The target is a BolA-like protein from Gammaproteobacteria.

Target sequence: MSPEKIREMIQSVIEDAQVKMTGEDCNFAIEVISASFEGKSPLQRHRMVNDIFKDEFASGALHALSIKTKLPE

Starting nanobody binder, numbered sequentially along the chain: EVQLVESGGGVVQPGGSLRLSCAASGFTGIIFEMYWYRQAAGIERELIASITDVGITKYVDSVKGRFTISRDNSENTMYLQMNSLRAEDTGLYYCAADTYNPETDEFHLFYWGQGTLVTVSS

Predicted starting complex, target first:
């Protein structure tokens, strides 16, 4: 699983997302910046992000992902 | 360090029952959702059941009516009651969990256990 693929997958669902990444292999830490998070509860943001990668966690293409969600400045 | 430890696997006859447990420790924040996956030899892991922190459950069709997921939030432990077991239920059963840390506003998707083996054979 590459950083470019992770960015593409996020942006396909959250079109305005800016994605900052660290990490390598199948263990990434990312920061996702989008106006789409405005007014969302933590549970709602969890759902938005979890749904993107469900198949990749099942297949083992991703092992783990740490995510911060932020609003644009 | 975050750990998920499965237990309760074993060998059972068709039609039998097992109860799996998954104990979570070492995490920061709260566990929003916990999952049971299973993997038969030569096949991708499949999600079979999930449960949210408020008790909303989901199941795949192949286990509906036979398996029941539950969790004890005070002990951070999830359970899978498996009834009417069939040979096709044989596999390595994994628990997984997603966490949220409200102090850092950070989600961690999928902490994984090491798995517990369930064998259904006559």
């Amino acid at each position: 699983m590459s950083p470019e693929k992770i960015r593409e997958m996020i942006q396909s669902v959250i079109e305005d997302a800016q994605v900052k990444m660290t990490g390598e292999d199948c263990n990434f830490a990312i920061e996702v910046i989008s106006a789409s998070f405005e007014g969302k509860s933590p549970l709602q943001r969890h759902r938005m992000v979890n749904d993107i990668f469900k198949d990749e966690f099942a297949s083992g293409a991703l092992h783990a992902l740490s995510i911060k969600t932020k609003l644009p400045e | 360090e975050v750990q998920l430890v499965e237990s309760g696997g074993g060998v059972v006859q068709p039609g039998g029952s097992l109860r799996l447990s998954c104990a979570a420790s070492g995490f920061t924040g709260i566990i929003f959702e916990m999952y049971w996956y299973r993997q038969a030899a030569g096949i991708e892991r499949e999600l079979i059941a999930s449960i949210t922190d408020v008790g909303i459950t989901k199941y795949v069709d192949s286990v509906k009516g036979r398996f029941t997921i539950s969790r004890d939030n005070s002990e951070n432990t999830m359970y899978l009651q498996m009834n009417s077991l069939r040979a096709e239920d044989t596999g390595l059963y994994y628990c997984a969990a997603d966490t949220y840390n409200p102090e850092t506003d950070e989600f961690h998707l999928f902490y994984w256990g090491q798995g517990t083996l369930v064998t259904v054979s006559s």

All structures and effects on binding below come from computation, so they are presumably reasonable guesses rather than measurements.

Trial 1 makes Glu106Leu in the binder's CDR3, and predicted affinity stays about the same. Glutamate rests against target Lys68, whereas leucine lies against Ser66 and Ile67. Among other shifts, binder Leu109 gains contact with target His46, and binder Asp105 loses its salt bridge to target Arg45. Gains and losses may offset each other. The starting design remains the template, the best design so far, on which the next mutation is made.

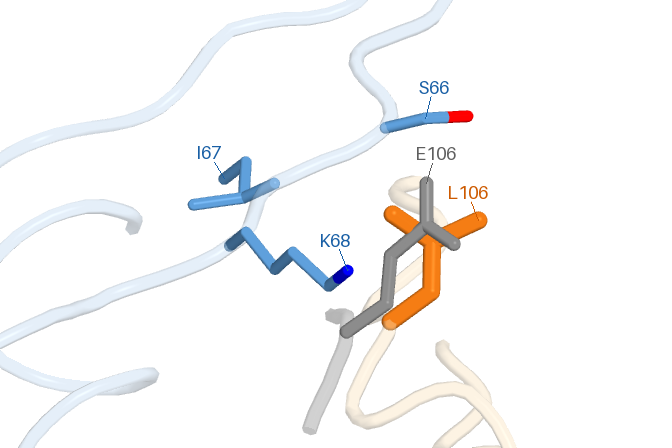
Glu106Leu, with the old side chain in gray, the new one in orange, and target Ser66, Ile67 and Lys68 in blue. Each close-up shows one of several predicted models, with close polar atoms joined by dashes; the text follows the consensus of the predictions, so the two can differ.

Trial 2, Phe107Ser in CDR3, leaves predicted affinity essentially unchanged. The phenyl ring touches target Pro42, Arg45, His46 and Thr69. Serine keeps only His46 of these, and the binder's Asp105 salt bridge is lost. A new hydrogen bond to target His46 may compensate, and the backbone hydrogen bond to target Ile67 survives.

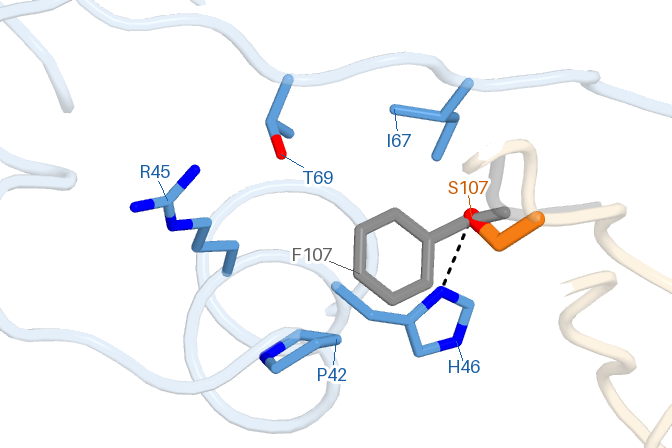
Phe107Ser beside target Pro42, Arg45, His46, Ile67 and Thr69.

With Phe107Met in trial 3, predicted affinity again holds level. Methionine contacts target Arg45, His46, Ile67 and Thr69 and preserves the backbone bond, so a flexible nonpolar chain seems able to stand in for the ring in this design. The template keeps Phe107.

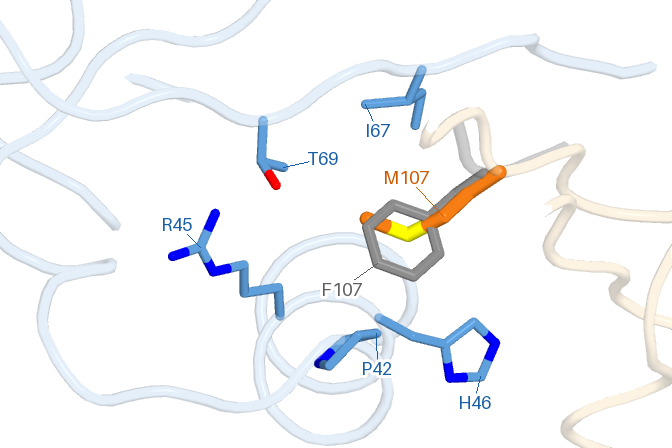
Phe107Met beside target Pro42, Arg45, His46, Ile67 and Thr69.

Trial 4 introduces Asp98Lys in CDR3, and predicted affinity decreases. Aspartate hydrogen-bonds to target His46 and Asn50. Lysine is longer, positively charged and unable to accept hydrogen bonds at its tip, which probably disrupts this arrangement. The mutant cannot be placed reliably on the target, so its contacts are unknown.

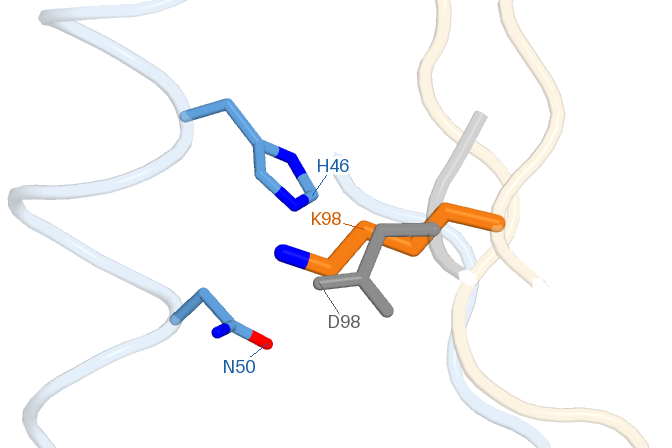
Asp98Lys with target His46 and Asn50.

Trial 5 makes Phe32Ile in CDR1, and predicted affinity increases greatly. Both side chains sit against Pro42, Leu43 and His46 on a target helix. The differences lie elsewhere: binder Glu33 now touches target His46 and binder Thr52 meets target Leu43, while binder Leu109 loses contact with target Asn50. The smaller, branched side chain may let its neighbours settle closer to the helix. This design becomes the template.

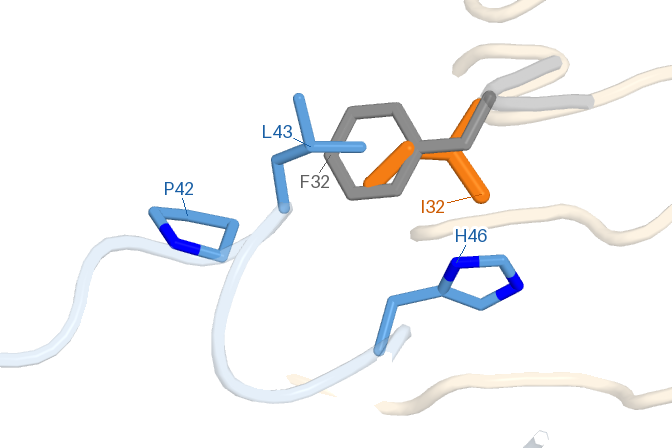
Phe32Ile with target Pro42, Leu43 and His46.

In trial 6, His108Leu in CDR3 brings a large decrease in predicted affinity. Histidine hydrogen-bonds to target Ser66, whereas leucine can only lean against it. Binder Phe107 gains contact with target Leu43, but binder Ile32 loses its hold on the helix altogether. The hydrogen bond may therefore help orient the whole binder, and His108 stays.

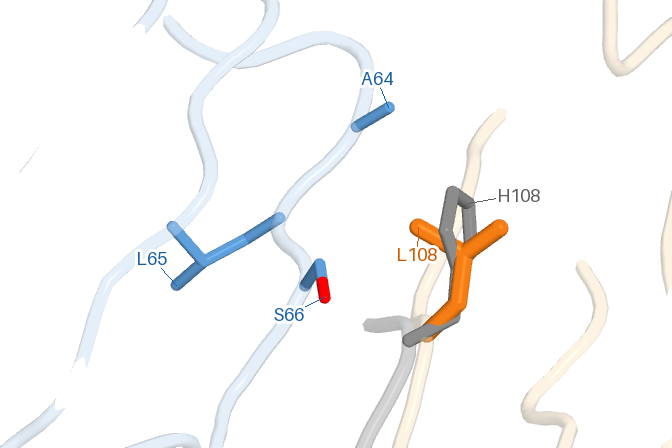
His108Leu near target Ala64, Leu65 and Ser66.

Trial 7 places Asp53Ile in CDR2, and predicted affinity increases. Aspartate only grazes target Leu43, and isoleucine has no consistent partner on the target, so the contacts do not explain the gain. Removing a charge near a nonpolar residue is one possible reason. The template now carries Phe32Ile + Asp53Ile.

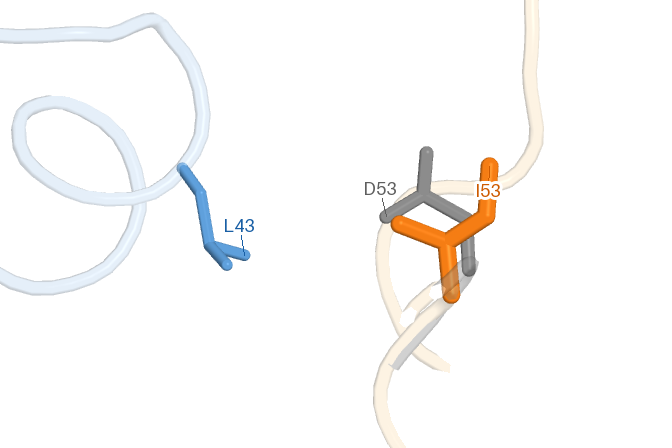
Asp53Ile with target Leu43.

Trial 8 tests Phe107Asn in CDR3, and predicted affinity decreases sharply. In the template, the ring covers target Pro42, Arg45 and His46 while the backbone pairs with Ile67. With asparagine, no dependable bound arrangement emerges. A polar amide may suit this surface poorly, but serine is tolerated in the starting design, so polarity alone is not the explanation. The changed template may also matter.

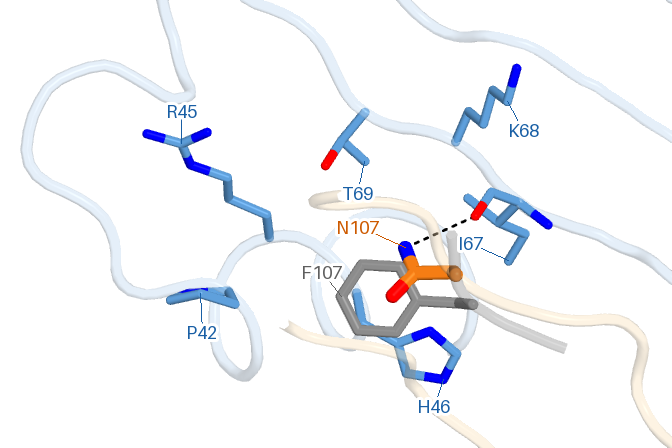
Phe107Asn among target Pro42, Arg45, His46, Ile67, Lys68 and Thr69.

Tyr100Leu, the CDR3 mutation of trial 9, decreases predicted affinity. Leucine still touches target Pro42, as tyrosine does, but binder Asp105 loses its salt bridge to target Arg45, and binder Trp112 no longer rests against target His63. Aromatic rings stack well on proline, and that pairing may help position the loop. Tyr100 is retained.

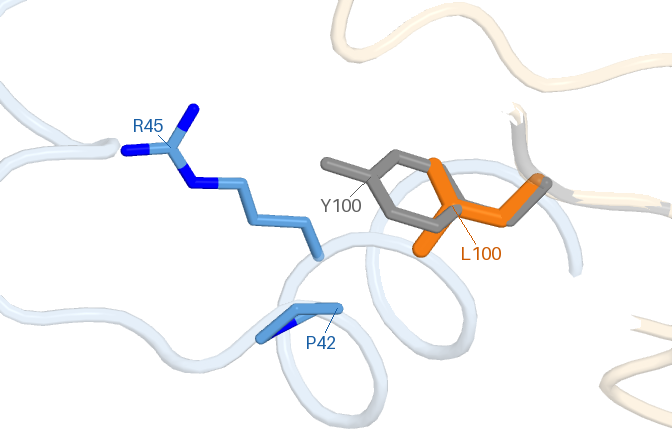
Tyr100Leu with target Pro42 and Arg45.

Trial 10 makes Phe110Met in CDR3, giving an increase in predicted affinity. Methionine keeps the contact with target Phe57, and the binder's own Arg45, a framework residue, gains a hydrogen bond to the backbone of target Ala58. A slimmer, more flexible side chain plausibly lets the framework approach. Met110 joins the template.

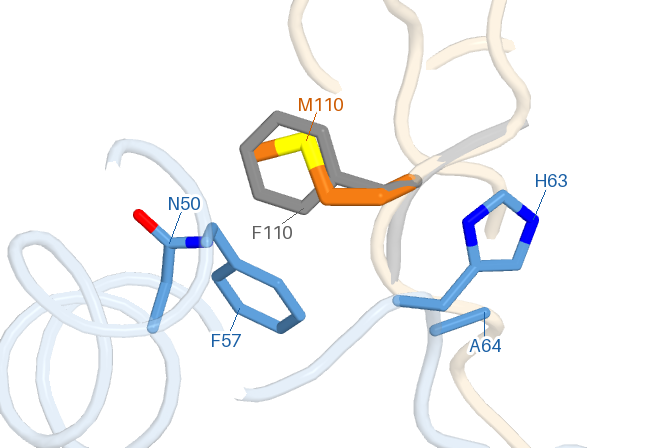
Phe110Met among target Asn50, Phe57, His63 and Ala64.

Trial 11 changes the same position with Met110Trp, and predicted affinity decreases. Tryptophan reaches beyond target Phe57 to Asn50, Phe53 and Leu65, and hydrogen-bonds to Asn50. However, binder Arg45 loses its hydrogen bonds to the target backbone at Phe57 and Ala58, as does binder Trp112 at His63. The bulky ring seems to win local contacts by displacing the framework, and the template keeps methionine.

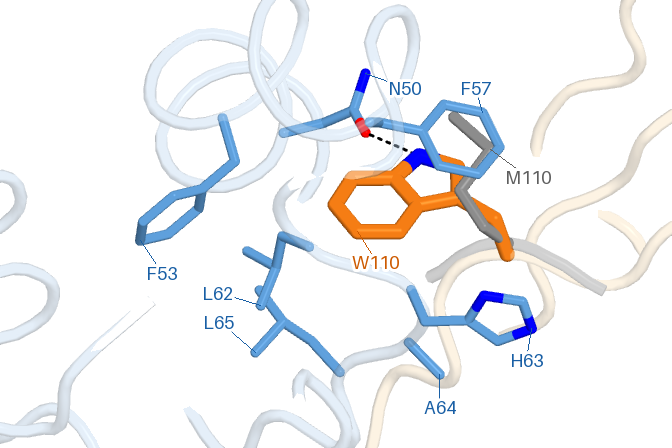
Met110Trp among target residues including Asn50, Phe53, Phe57, His63 and Leu65.

With Leu109Ile in CDR3, trial 12 shows a decrease in predicted affinity. Leucine nestles against target Asn50, Phe57 and Leu65. Isoleucine preserves the backbone hydrogen bond to Leu65 but trades packing against that residue for target His46. Since the two side chains are isomers, shape is the likely cause: branching nearer the backbone appears to fit less well.

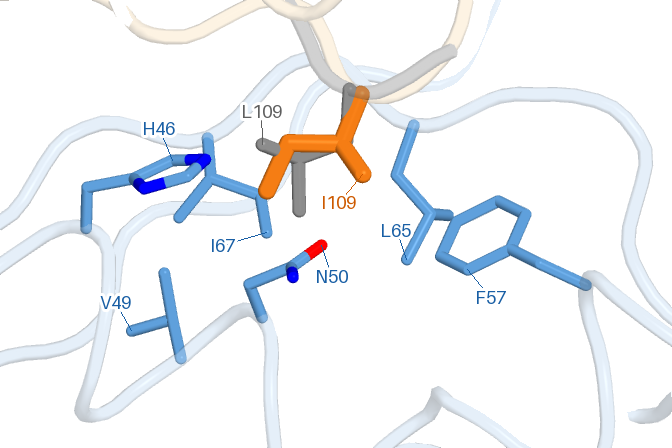
Leu109Ile among target His46, Val49, Asn50, Phe57, Leu65 and Ile67.

Trial 13 introduces Thr52Gln in CDR2, and predicted affinity hardly moves. In this template, threonine only brushes target Leu43 and Arg47. The longer glutamine hydrogen-bonds to Arg47, while binder Leu109 loses contact with target Asn50. The new bond may do little more than offset that loss, and the mutation is not carried forward.

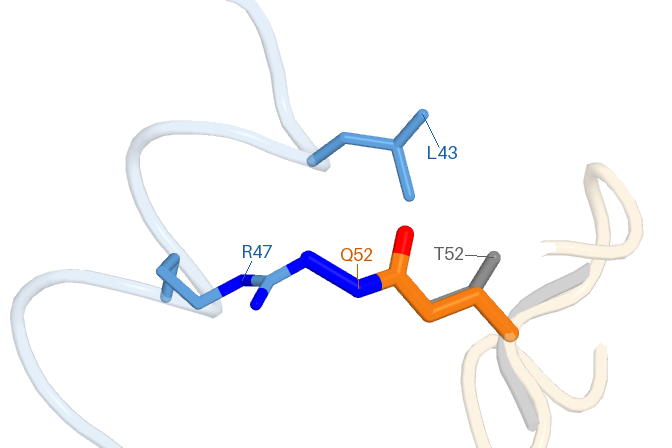
Thr52Gln with target Leu43 and Arg47.

Trial 14, Leu109Lys in CDR3, decreases predicted affinity greatly. The mutant's position on the target is too uncertain for its contacts to be read. Leucine lies against the nonpolar target residues Phe57 and Leu65, so lysine would probably have to bury a charge without a partner.

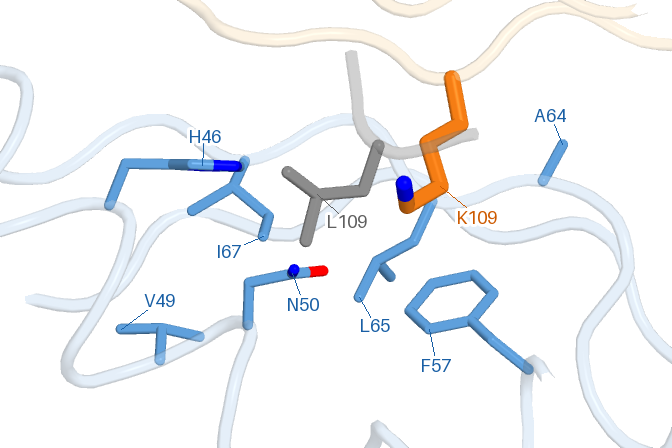
Leu109Lys among target residues including Val49, Asn50, Phe57 and Leu65.

In trial 15, the mutation is Tyr100Val in CDR3, and predicted affinity decreases. Valine fails to maintain the contact with target Pro42. Binder Asp105 and Phe107 pick up contacts with target Thr69, but binder Glu106 leaves target Lys68 and binder Arg45 loses its bond to target Ala58. Together with the leucine result, this suggests that smaller aliphatic side chains cannot support the loop as tyrosine does.

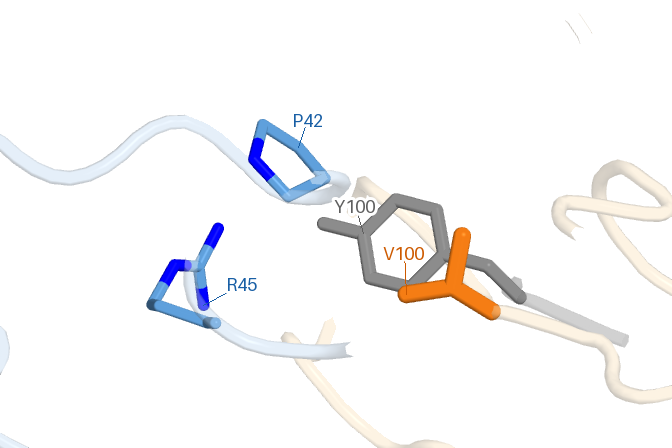
Tyr100Val with target Pro42 and Arg45.

Trial 16 makes Phe107Met on the current template, where predicted affinity decreases. Like phenylalanine, methionine touches target Pro42, Arg45 and His46 and keeps the backbone bond to Ile67. The binder's Asp105 salt bridge disappears, but it also does so without a net cost in trials 1 and 2, so the contacts give no full explanation. The same mutation is neutral in trial 3, showing that tolerance can depend on the rest of the design.

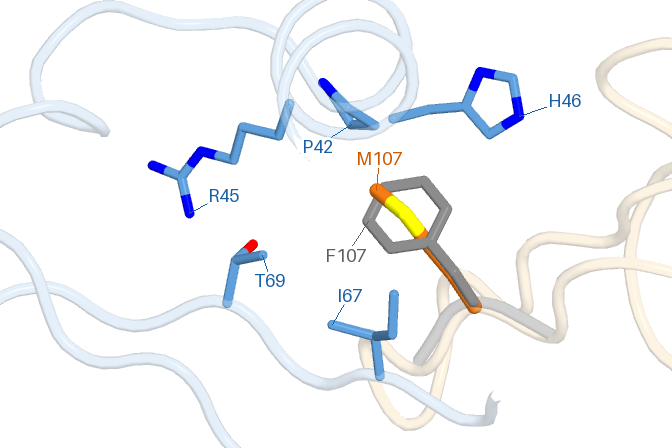
Phe107Met with target Pro42, Arg45, His46, Ile67 and Thr69.

The best design overall is Phe32Ile + Asp53Ile + Phe110Met, with a large increase in predicted affinity over the start and a confidently modelled interface.

Final sequence: EVQLVESGGGVVQPGGSLRLSCAASGFTGIIIEMYWYRQAAGIERELIASITIVGITKYVDSVKGRFTISRDNSENTMYLQMNSLRAEDTGLYYCAADTYNPETDEFHLMYWGQGTLVTVSS

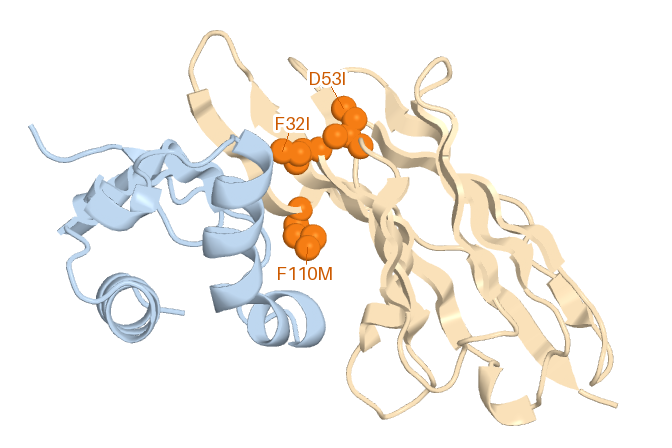
The whole final complex, with the target in pale blue, the binder in pale orange, and the side chains of Phe32Ile + Asp53Ile + Phe110Met as orange spheres.

Against this target, the predictions favor a binder whose CDR3 pairs with the target strand, through backbone hydrogen bonds from binder positions 107 and 109 to target Ile67 and Leu65. Binder Leu109 supplies a well-shaped nonpolar side chain beside target Phe57 and Leu65, while the aromatic Tyr100 and Phe107 cover the helix around target Pro42. The polar anchors appear to be binder Asp98, bonding to target His46 and Asn50, and binder His108, bonding to target Ser66.

Around this core, the predictions prefer medium-sized nonpolar side chains on the binder: isoleucine at 32 against target Leu43 and His46, methionine at 110 against target Phe57, and isoleucine at 53, although it makes no lasting contact. They disfavor lysine at 98 or 109, isoleucine at 109, leucine at 108, leucine or valine at 100 and, in the improved templates, asparagine or methionine at 107. They also disfavor tryptophan at 110, where extra contacts come at the expense of the framework's hydrogen bonds to the target backbone.